# Redesigning a three-helix minibinder against a phasin: edits at the helical interface

The surface in question is a long helical face of the target, running from Thr38 to Val56, together with the loop at Ala58 to Ser60 and the start of the next helix, from Leu61 to Tyr71. Much of it is greasy: Phe45, Val52, Leu55, Val56 and Leu61 offer apolar side chains. Charges sit among them, with Lys42 positive and Glu46 and Glu53 negative.

The target is a TIGR01841 family phasin from Phyllobacteriaceae. Phasins are proteins that coat bacterial storage granules of polyhydroxyalkanoate. Every structure and every binding effect described here is computed from models; none has been tested in the laboratory.

Target sequence: MMQSFEDTNKLGKEYMDSGLTSAAALSKGFQAIAVETTEFSKKSFETATAAVEKLVAAKSLDTAIEVQSDYAKQAYEAFVAEATKLSDLYADLVKDAYKPFESVVSKTV

The binder is an 89-residue minibinder that covers this surface with its helices 1 and 3. Its starting sequence is the first reference, and each candidate is compared with the reference of the moment.

Starting binder: SKKYLEKAYKLNKKMYKKDTELIEENFPDSEIKKALFAQLNQFAKQADEVYAKEKAKENEDELEELFAAFFLIFARALFLFVLKILINN

The two are predicted to dock like this:
Amino acid sequence: MMQSFEDTNKLGKEYMDSGLTSAAALSKGFQAIAVETTEFSKKSFETATAAVEKLVAAKSLDTAIEVQSDYAKQAYEAFVAEATKLSDLYADLVKDAYKPFESVVSKTV
Amino acid sequence: SKKYLEKAYKLNKKMYKKDTELIEENFPDSEIKKALFAQLNQFAKQADEVYAKEKAKENEDELEELFAAFFLIFARALFLFVLKILINN
Repeated sequence: MMQSFEDTNKLGKEYMDSGLTSAAALSKGFQAIAVETTEFSKKSFETATAAVEKLVAAKSLDTAIEVQSDYAKQAYEAFVAEATKLSDLYADLVKDAYKPFESVVSKTV
Repeated sequence: SKKYLEKAYKLNKKMYKKDTELIEENFPDSEIKKALFAQLNQFAKQADEVYAKEKAKENEDELEELFAAFFLIFARALFLFVLKILINN
């Protein structure tokens, strides 16, 4: 369906506004990922130092092996949980970046 | 304040002390004991250099601080674990 001249000009402005909104969503999304990454690093450091303190205190090889095994389990579980959080944040980022264009794109199809 | 860097450096020094005690208690005066102390002291020198460099930075980027903090404890913790294996205590 052909659009009027005013509709074409309005559509061009909507593309520009959608681009600005999408850029803002990208900035917010990257900031959220950076914050989450920093918090994960802090928690990981605390877990690692606690494991090292136990390693220093360990009096036998069997105890040292148990300390390493427990740390490996904790680190793996934390990494899986973090990967899930980051995947969700990335999915939100992509969705929020595209969302401003949804109505504009449908008008041009 | 660089609290993660300071905690890591303190722990690095604690591990150095423990490593020194283990080497003195479990190895006779020999080429092996000399080699262990040489490696231990090289790690201590590297840790002091990393600490001094990161402490001198004026910007407090927490991720950079945390990366340096992990470096200070990771290689030394591995050395301590290997030392415990060698002693089989």

## L11M with A77I

Can two side chains facing the same stretch of target be swapped for other apolar ones? Binder Leu11, in helix 1, packs against target Thr49, Val52 and Glu53. Binder Ala77, in helix 3, only grazes Val52 and Leu55. The edits are L11M and A77I.

The candidate is expected to be a weaker binder, so the reference stays. Neither new side chain gets a reliable modelled position. Both edits keep apolar character, so the contacts leave the loss unexplained.

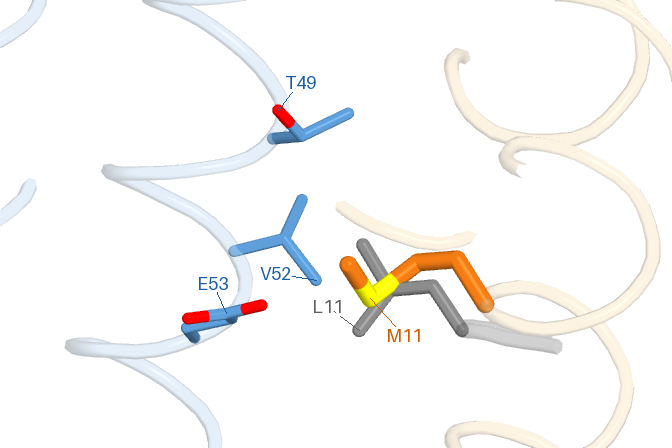
Close-up of L11M with target Thr49, Val52 and Glu53 (old side chain gray, new one orange, target residues blue). Dashes in these pictures mark polar contacts in a single prediction; the text follows the consensus of the predictions, so the two can differ.

## L11H with E62A

What if position 11 becomes polar while a charge disappears elsewhere? L11H replaces the leucine that packs on Thr49, Val52 and Glu53. E62A, in helix 3, removes a binder glutamate that forms a salt bridge with target Lys42.

This pair is predicted to be strongly deleterious, and the reference is unchanged. The model places neither new residue with confidence. Alanine cannot pair with Lys42, and histidine is more polar than leucine; either may contribute.

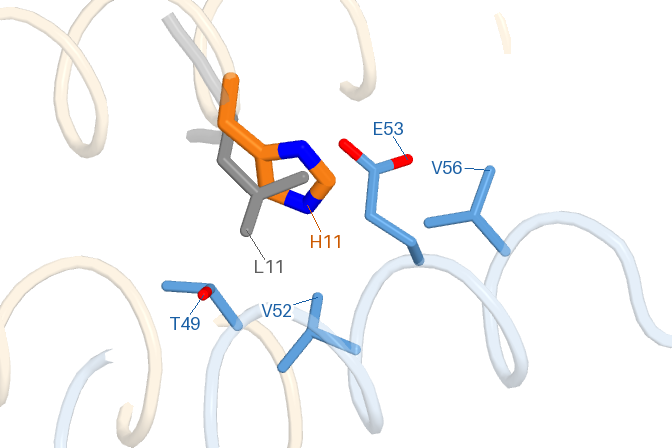
L11H laid onto the earlier design's pose, near target Thr49, Val52, Glu53 and Val56.

## L11I with E21K

Does a leucine isomer serve at position 11? L11I keeps the size and greasiness of the side chain against Thr49, Val52 and Glu53. E21K reverses a charge in helix 1 at a residue with no steady contact to the target.

Predicted affinity is lower, and neither edit is kept. No dependable contacts emerge for Ile11 or Lys21. The shape of the side chain at 11 may matter, but the paired charge reversal keeps that uncertain.

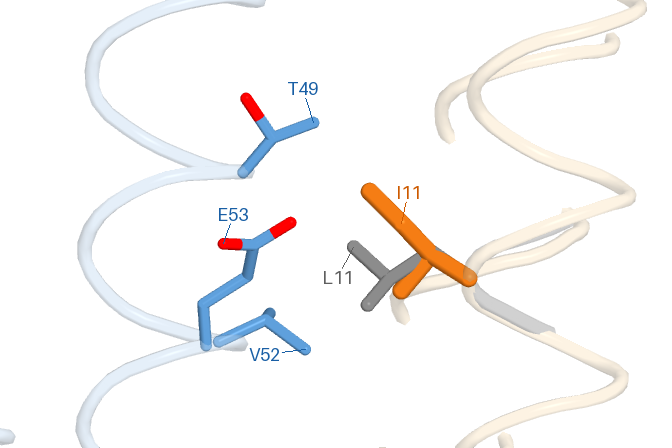
Close-up of L11I with target Thr49, Val52 and Glu53.

## A8S with K14E

How does helix 1 respond to a reversed charge? Binder Lys14 forms a salt bridge with target Glu53 and packs on Val56; K14E makes it acidic. A8S adds a hydroxyl to a small residue that rests on Phe45.

The candidate ranks worse, and the reference holds. Neither replacement has a trustworthy modelled contact. A likely reason is that Glu14 would face Glu53 with like charge, though A8S could also play a part.

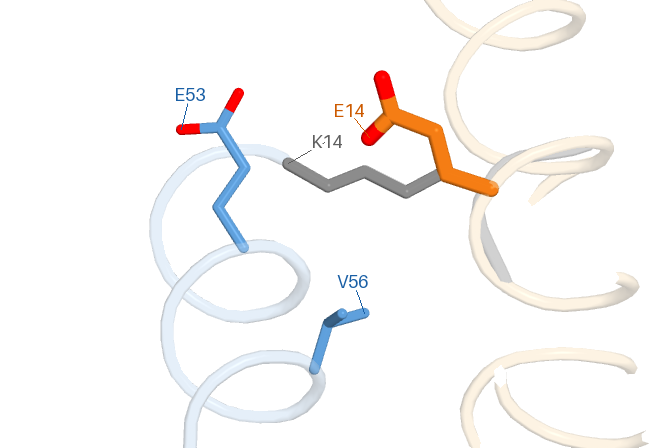
Close-up of K14E with target Glu53 and Val56.

## L11K with F70W

Can this interface take a charge in helix 1 and a larger aromatic in helix 3? L11K puts lysine where leucine packs on Thr49, Val52 and Glu53. F70W enlarges a binder phenylalanine that packs on target Ser44 and Phe45.

It is expected to be a much weaker binder, and both edits are dropped. The model is unsure where either side chain goes. Lysine gives up leucine's apolar character beside Val52, which may cost binding; tryptophan's share is unknown.

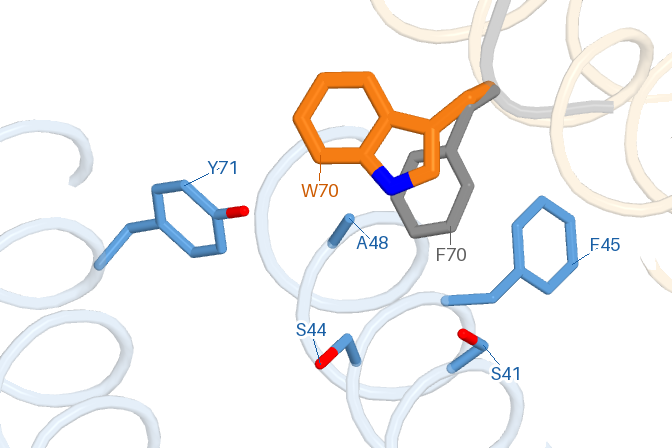
F70W laid onto the earlier design's pose, near target Ser41, Ser44, Phe45, Ala48 and Tyr71.

## K14E with N88V

Does the acidic residue at 14 fare differently with a new partner? K14E again replaces the lysine that pairs with Glu53 and packs on Val56. N88V, near the end of helix 3, turns an asparagine that lightly touches target Leu61 into an apolar residue.

The pair is predicted to be deleterious, so the reference remains. Neither Glu14 nor Val88 gains a settled contact. Like charges at Glu14 and Glu53 again offer a plausible reason, with the effect of N88V unresolved.

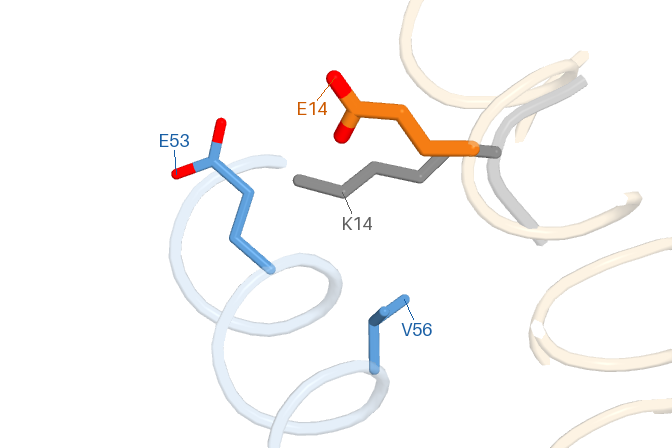
Close-up of K14E with target Glu53 and Val56.

## L11K with N88I

And lysine at 11, now beside a bulkier apolar residue at 88? L11K replaces the leucine packed on Thr49, Val52 and Glu53, while N88I alters the asparagine that brushes Leu61.

Predicted affinity is far lower, and the reference carries on unedited. Once more the new side chains have no reliable placement. Losing leucine's apolar surface beside Val52 is a reasonable suspect, but the two edits cannot be separated.

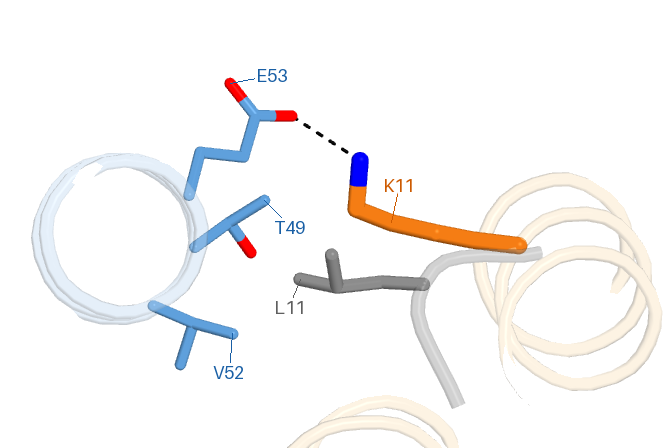
Close-up of L11K with target Thr49, Val52 and Glu53.

## Y4F with I85L

Is the hydroxyl of Tyr4 needed? In helix 1, binder Tyr4 packs on target Lys42 and Phe45; Y4F removes only its hydroxyl. I85L exchanges isomers in helix 3, where Ile85 packs on Leu61.

The candidate is predicted to be neutral, and the reference is retained. Phe4 still packs on Lys42 and Phe45, and Leu85 still packs on Leu61. Elsewhere, Lys14 loses Val56 and Leu63 loses Thr38. Retained aromatic and apolar character probably explains the tolerance.

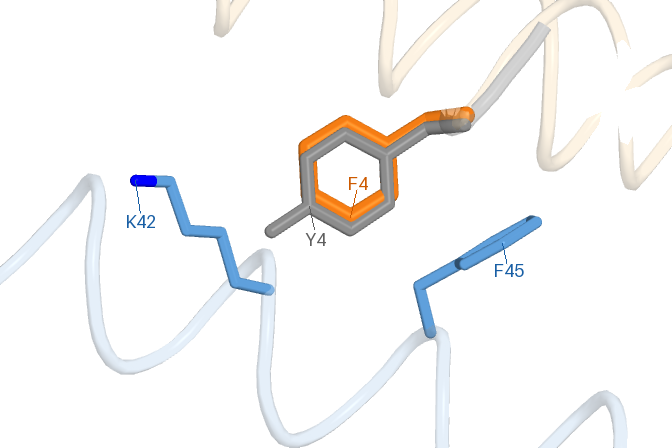
Close-up of Y4F with target Lys42 and Phe45.

## K14E with E62R

What if both salt-bridging residues change sign together? K14E acts on the lysine that pairs with Glu53 and packs on Val56; E62R acts on the glutamate that pairs with Lys42.

This double reversal ranks far worse, leaving the reference in place. Neither side chain is placed with confidence. Each edit would set like charges against each other, Glu14 with Glu53 and Arg62 with Lys42, which likely accounts for the predicted loss.

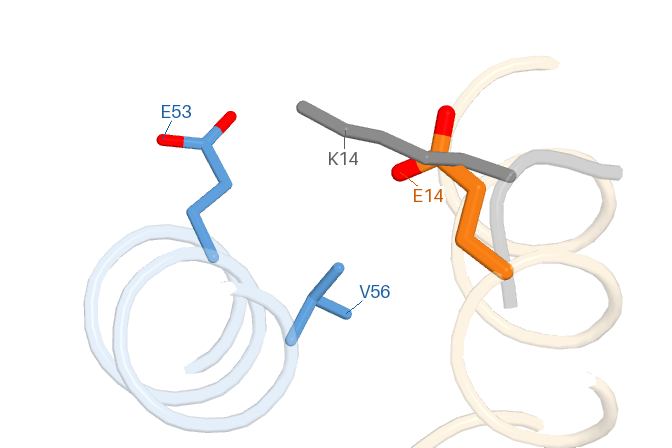
Close-up of K14E with target Glu53 and Val56.

## K18Y with F81M

Can a lysine become aromatic while an aromatic becomes flexible? Binder Lys18, in helix 1, packs on Val56. Binder Phe81, in helix 3, packs on Leu55, Ala64, Ile65 and Gln68. The edits are K18Y and F81M.

Little changes in predicted affinity, and the reference is not replaced. Tyr18 packs on Val56 and hydrogen-bonds to its backbone, but Met81 keeps only Ala64. Unedited Leu11, Lys14 and Ile85 each lose a contact as well. Gains and losses may roughly cancel.

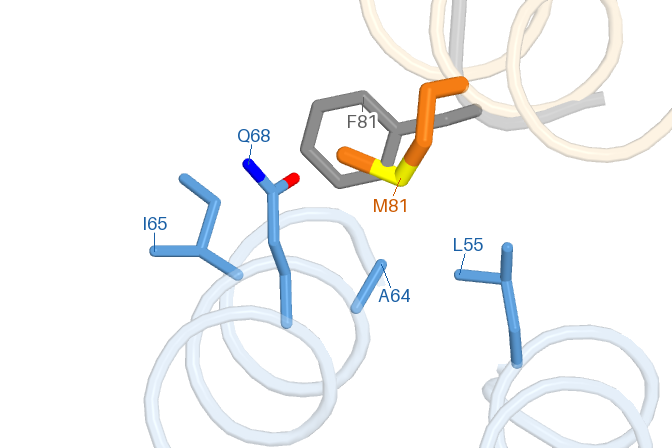
Close-up of F81M with target Leu55, Ala64, Ile65 and Gln68.

## L66E with A77I

Does the contact around Phe45 accept a charge? Binder Leu66, in helix 3, packs on Ser41, Lys42 and Phe45, and L66E makes it acidic. A77I enlarges the alanine that skims Val52 and Leu55.

The candidate is expected to be a much weaker binder, and neither edit carries forward. No dependable pose supports Glu66 or Ile77. A charged group in place of leucine beside Phe45 is the likelier problem, even with Lys42 nearby, but A77I is not cleared.

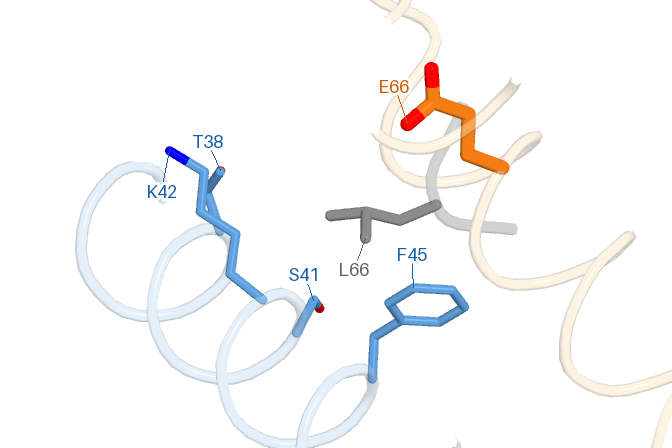
L66E laid onto the earlier design's pose, near target Thr38, Ser41, Lys42 and Phe45.

## Y4K with L80Q

What follows when two packing residues turn polar? Y4K replaces the tyrosine that packs on Lys42 and Phe45. L80Q replaces a helix 3 leucine that packs on Leu55 and Val56.

The pair is predicted to be severely deleterious, and the reference stands. Both new residues lack a credible placement. Lys4 would bring positive charge near Lys42, and Gln80 would be polar against an apolar patch; either could weaken binding.

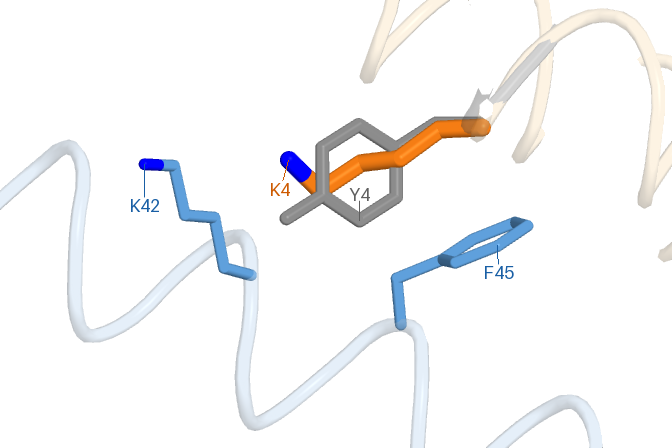
Y4K laid onto the earlier design's pose, near target Lys42 and Phe45.

## A77W with K84R

Can a large aromatic fill the place of a small alanine? A77W acts where Ala77 barely meets Val52 and Leu55. K84R swaps one basic residue for another: Lys84 packs on Leu55 and hydrogen-bonds to the backbone of Ala58.

This candidate is expected to be a stronger binder, and with both edits it becomes the reference. Trp77 packs on Val52, Leu55 and Gln68. Arg84 packs on Ala58 and hydrogen-bonds to the backbones of Leu55 and Ala58. Lys14, Phe81 and Ile85 each give up a contact. The added aromatic surface and hydrogen bond plausibly outweigh those losses, but the credit is shared.

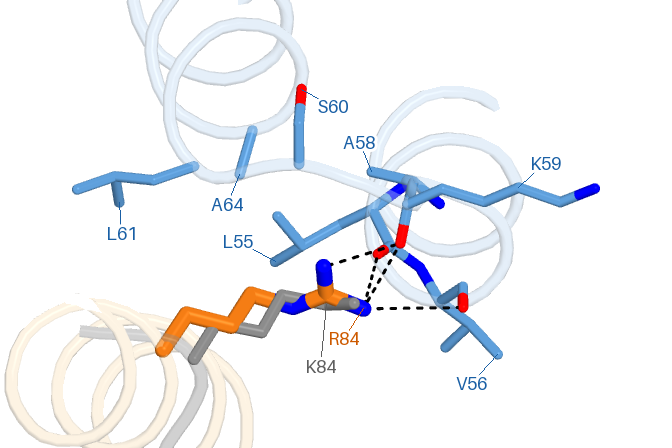
Close-up of K84R with target Leu55, Val56, Ala58, Lys59, Ser60, Leu61 and Ala64.

## L66F with L80V

Would other apolar side chains do at two leucine positions? L66F puts an aromatic where Leu66 packs on Ser41, Lys42 and Phe45. L80V shortens the leucine that packs on Leu55 and Val56.

Predicted affinity drops sharply, and the reference is kept. The model finds no reliable position for Phe66 or Val80. Since both remain apolar, size or shape may be at fault, though the contacts do not show it.

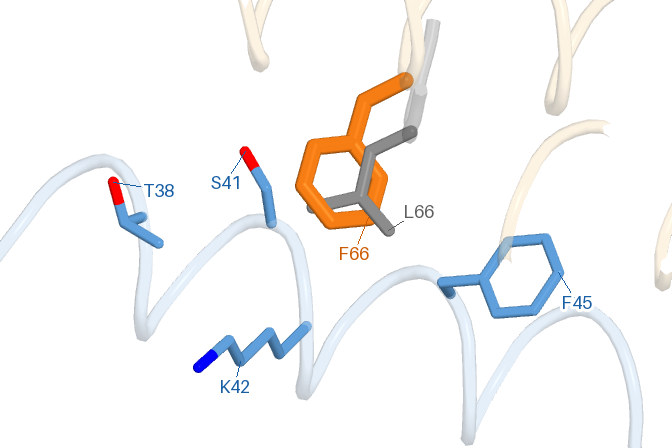
Close-up of L66F with target Thr38, Ser41, Lys42 and Phe45.

## L63E with F81M

Can the edge of helix 3 take a charge? In the current reference, binder Leu63 packs on target Thr37, and Phe81 packs on Ala64, Ile65 and Gln68. The edits are L63E and F81M.

The pair is predicted to be beneficial, and both edits join the reference. Glu63 hydrogen-bonds to Thr38, while Met81 packs on Leu55, Ala64, Ile65 and Gln68. Unedited Lys7 gains a salt bridge with Glu46, and Lys14 regains Val56. A polar partner suits Thr38, but the benefit cannot be assigned to one edit.

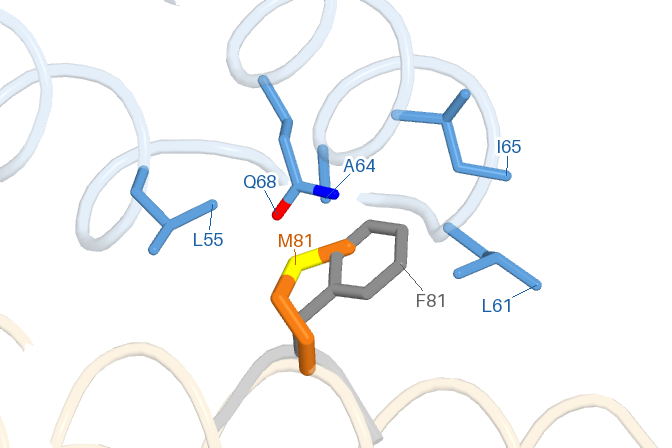
Close-up of F81M with target Leu55, Leu61, Ala64, Ile65 and Gln68.

## E60I with N88W

Does the end of helix 3 have room for a large aromatic? N88W replaces an asparagine that packs on Leu61. E60I changes a loop residue that has no steady contact with the target.

The candidate ranks better and becomes the reference with both edits. Trp88 packs on Lys59, Ser60 and Leu61, while Ile60 still makes no steady contact. Met15, Phe74 and Asn89 gain contacts; Lys7, Ile73 and Trp77 each lose one. Trp88's broad apolar surface probably helps, though E60I is not ruled out.

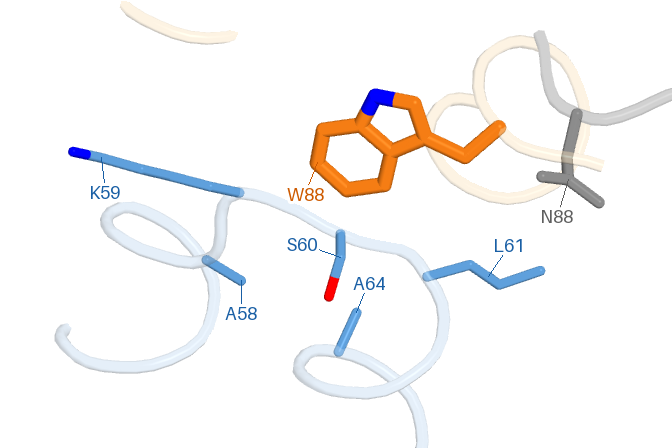
Close-up of N88W with target Ala58, Lys59, Ser60, Leu61 and Ala64.

## The best design

The last reference is the overall best, and is predicted to bind far more strongly than the starting design. It carries E60I, L63E, A77W, F81M, K84R and N88W.

Final binder: SKKYLEKAYKLNKKMYKKDTELIEENFPDSEIKKALFAQLNQFAKQADEVYAKEKAKENIDEEEELFAAFFLIFARWLFLMVLRILIWN

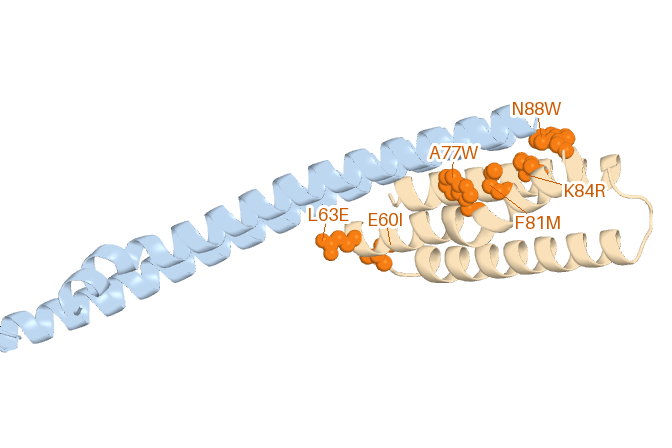
The whole final complex, target pale blue and binder pale orange, with the side chains that differ from the start as orange spheres.

## What this target wants from a binder

The predictions favor an apolar core with charges matched at its edges. Around Phe45, they favor an aromatic at binder position 4 and leucine at 66; the candidates with lysine at 4, or with glutamate or phenylalanine at 66, all rank far worse, each alongside a second edit. Leucine is also favored at 11, facing Val52, where methionine, isoleucine, histidine and lysine all appear in losing pairs, and at 80, near Leu55.

Charge should complement the target: a basic residue at 14 for Glu53 and an acidic one at 62 for Lys42. Every candidate that reverses position 14 ranks worse, though never with that edit alone.

Toward the far end of helix 3, large aromatics at 77 and 88 and arginine at 84 appear in the improved designs. Smaller apolar residues at 77 and 88 occur only in losing pairs, whose partner edits may be to blame. Methionine at 81 depends on context, neutral in one pairing and part of a gain in another. What to avoid, on these predictions, is polarity in the apolar core, like charges facing each other, and the assumption that any greasy side chain can replace a well-packed leucine.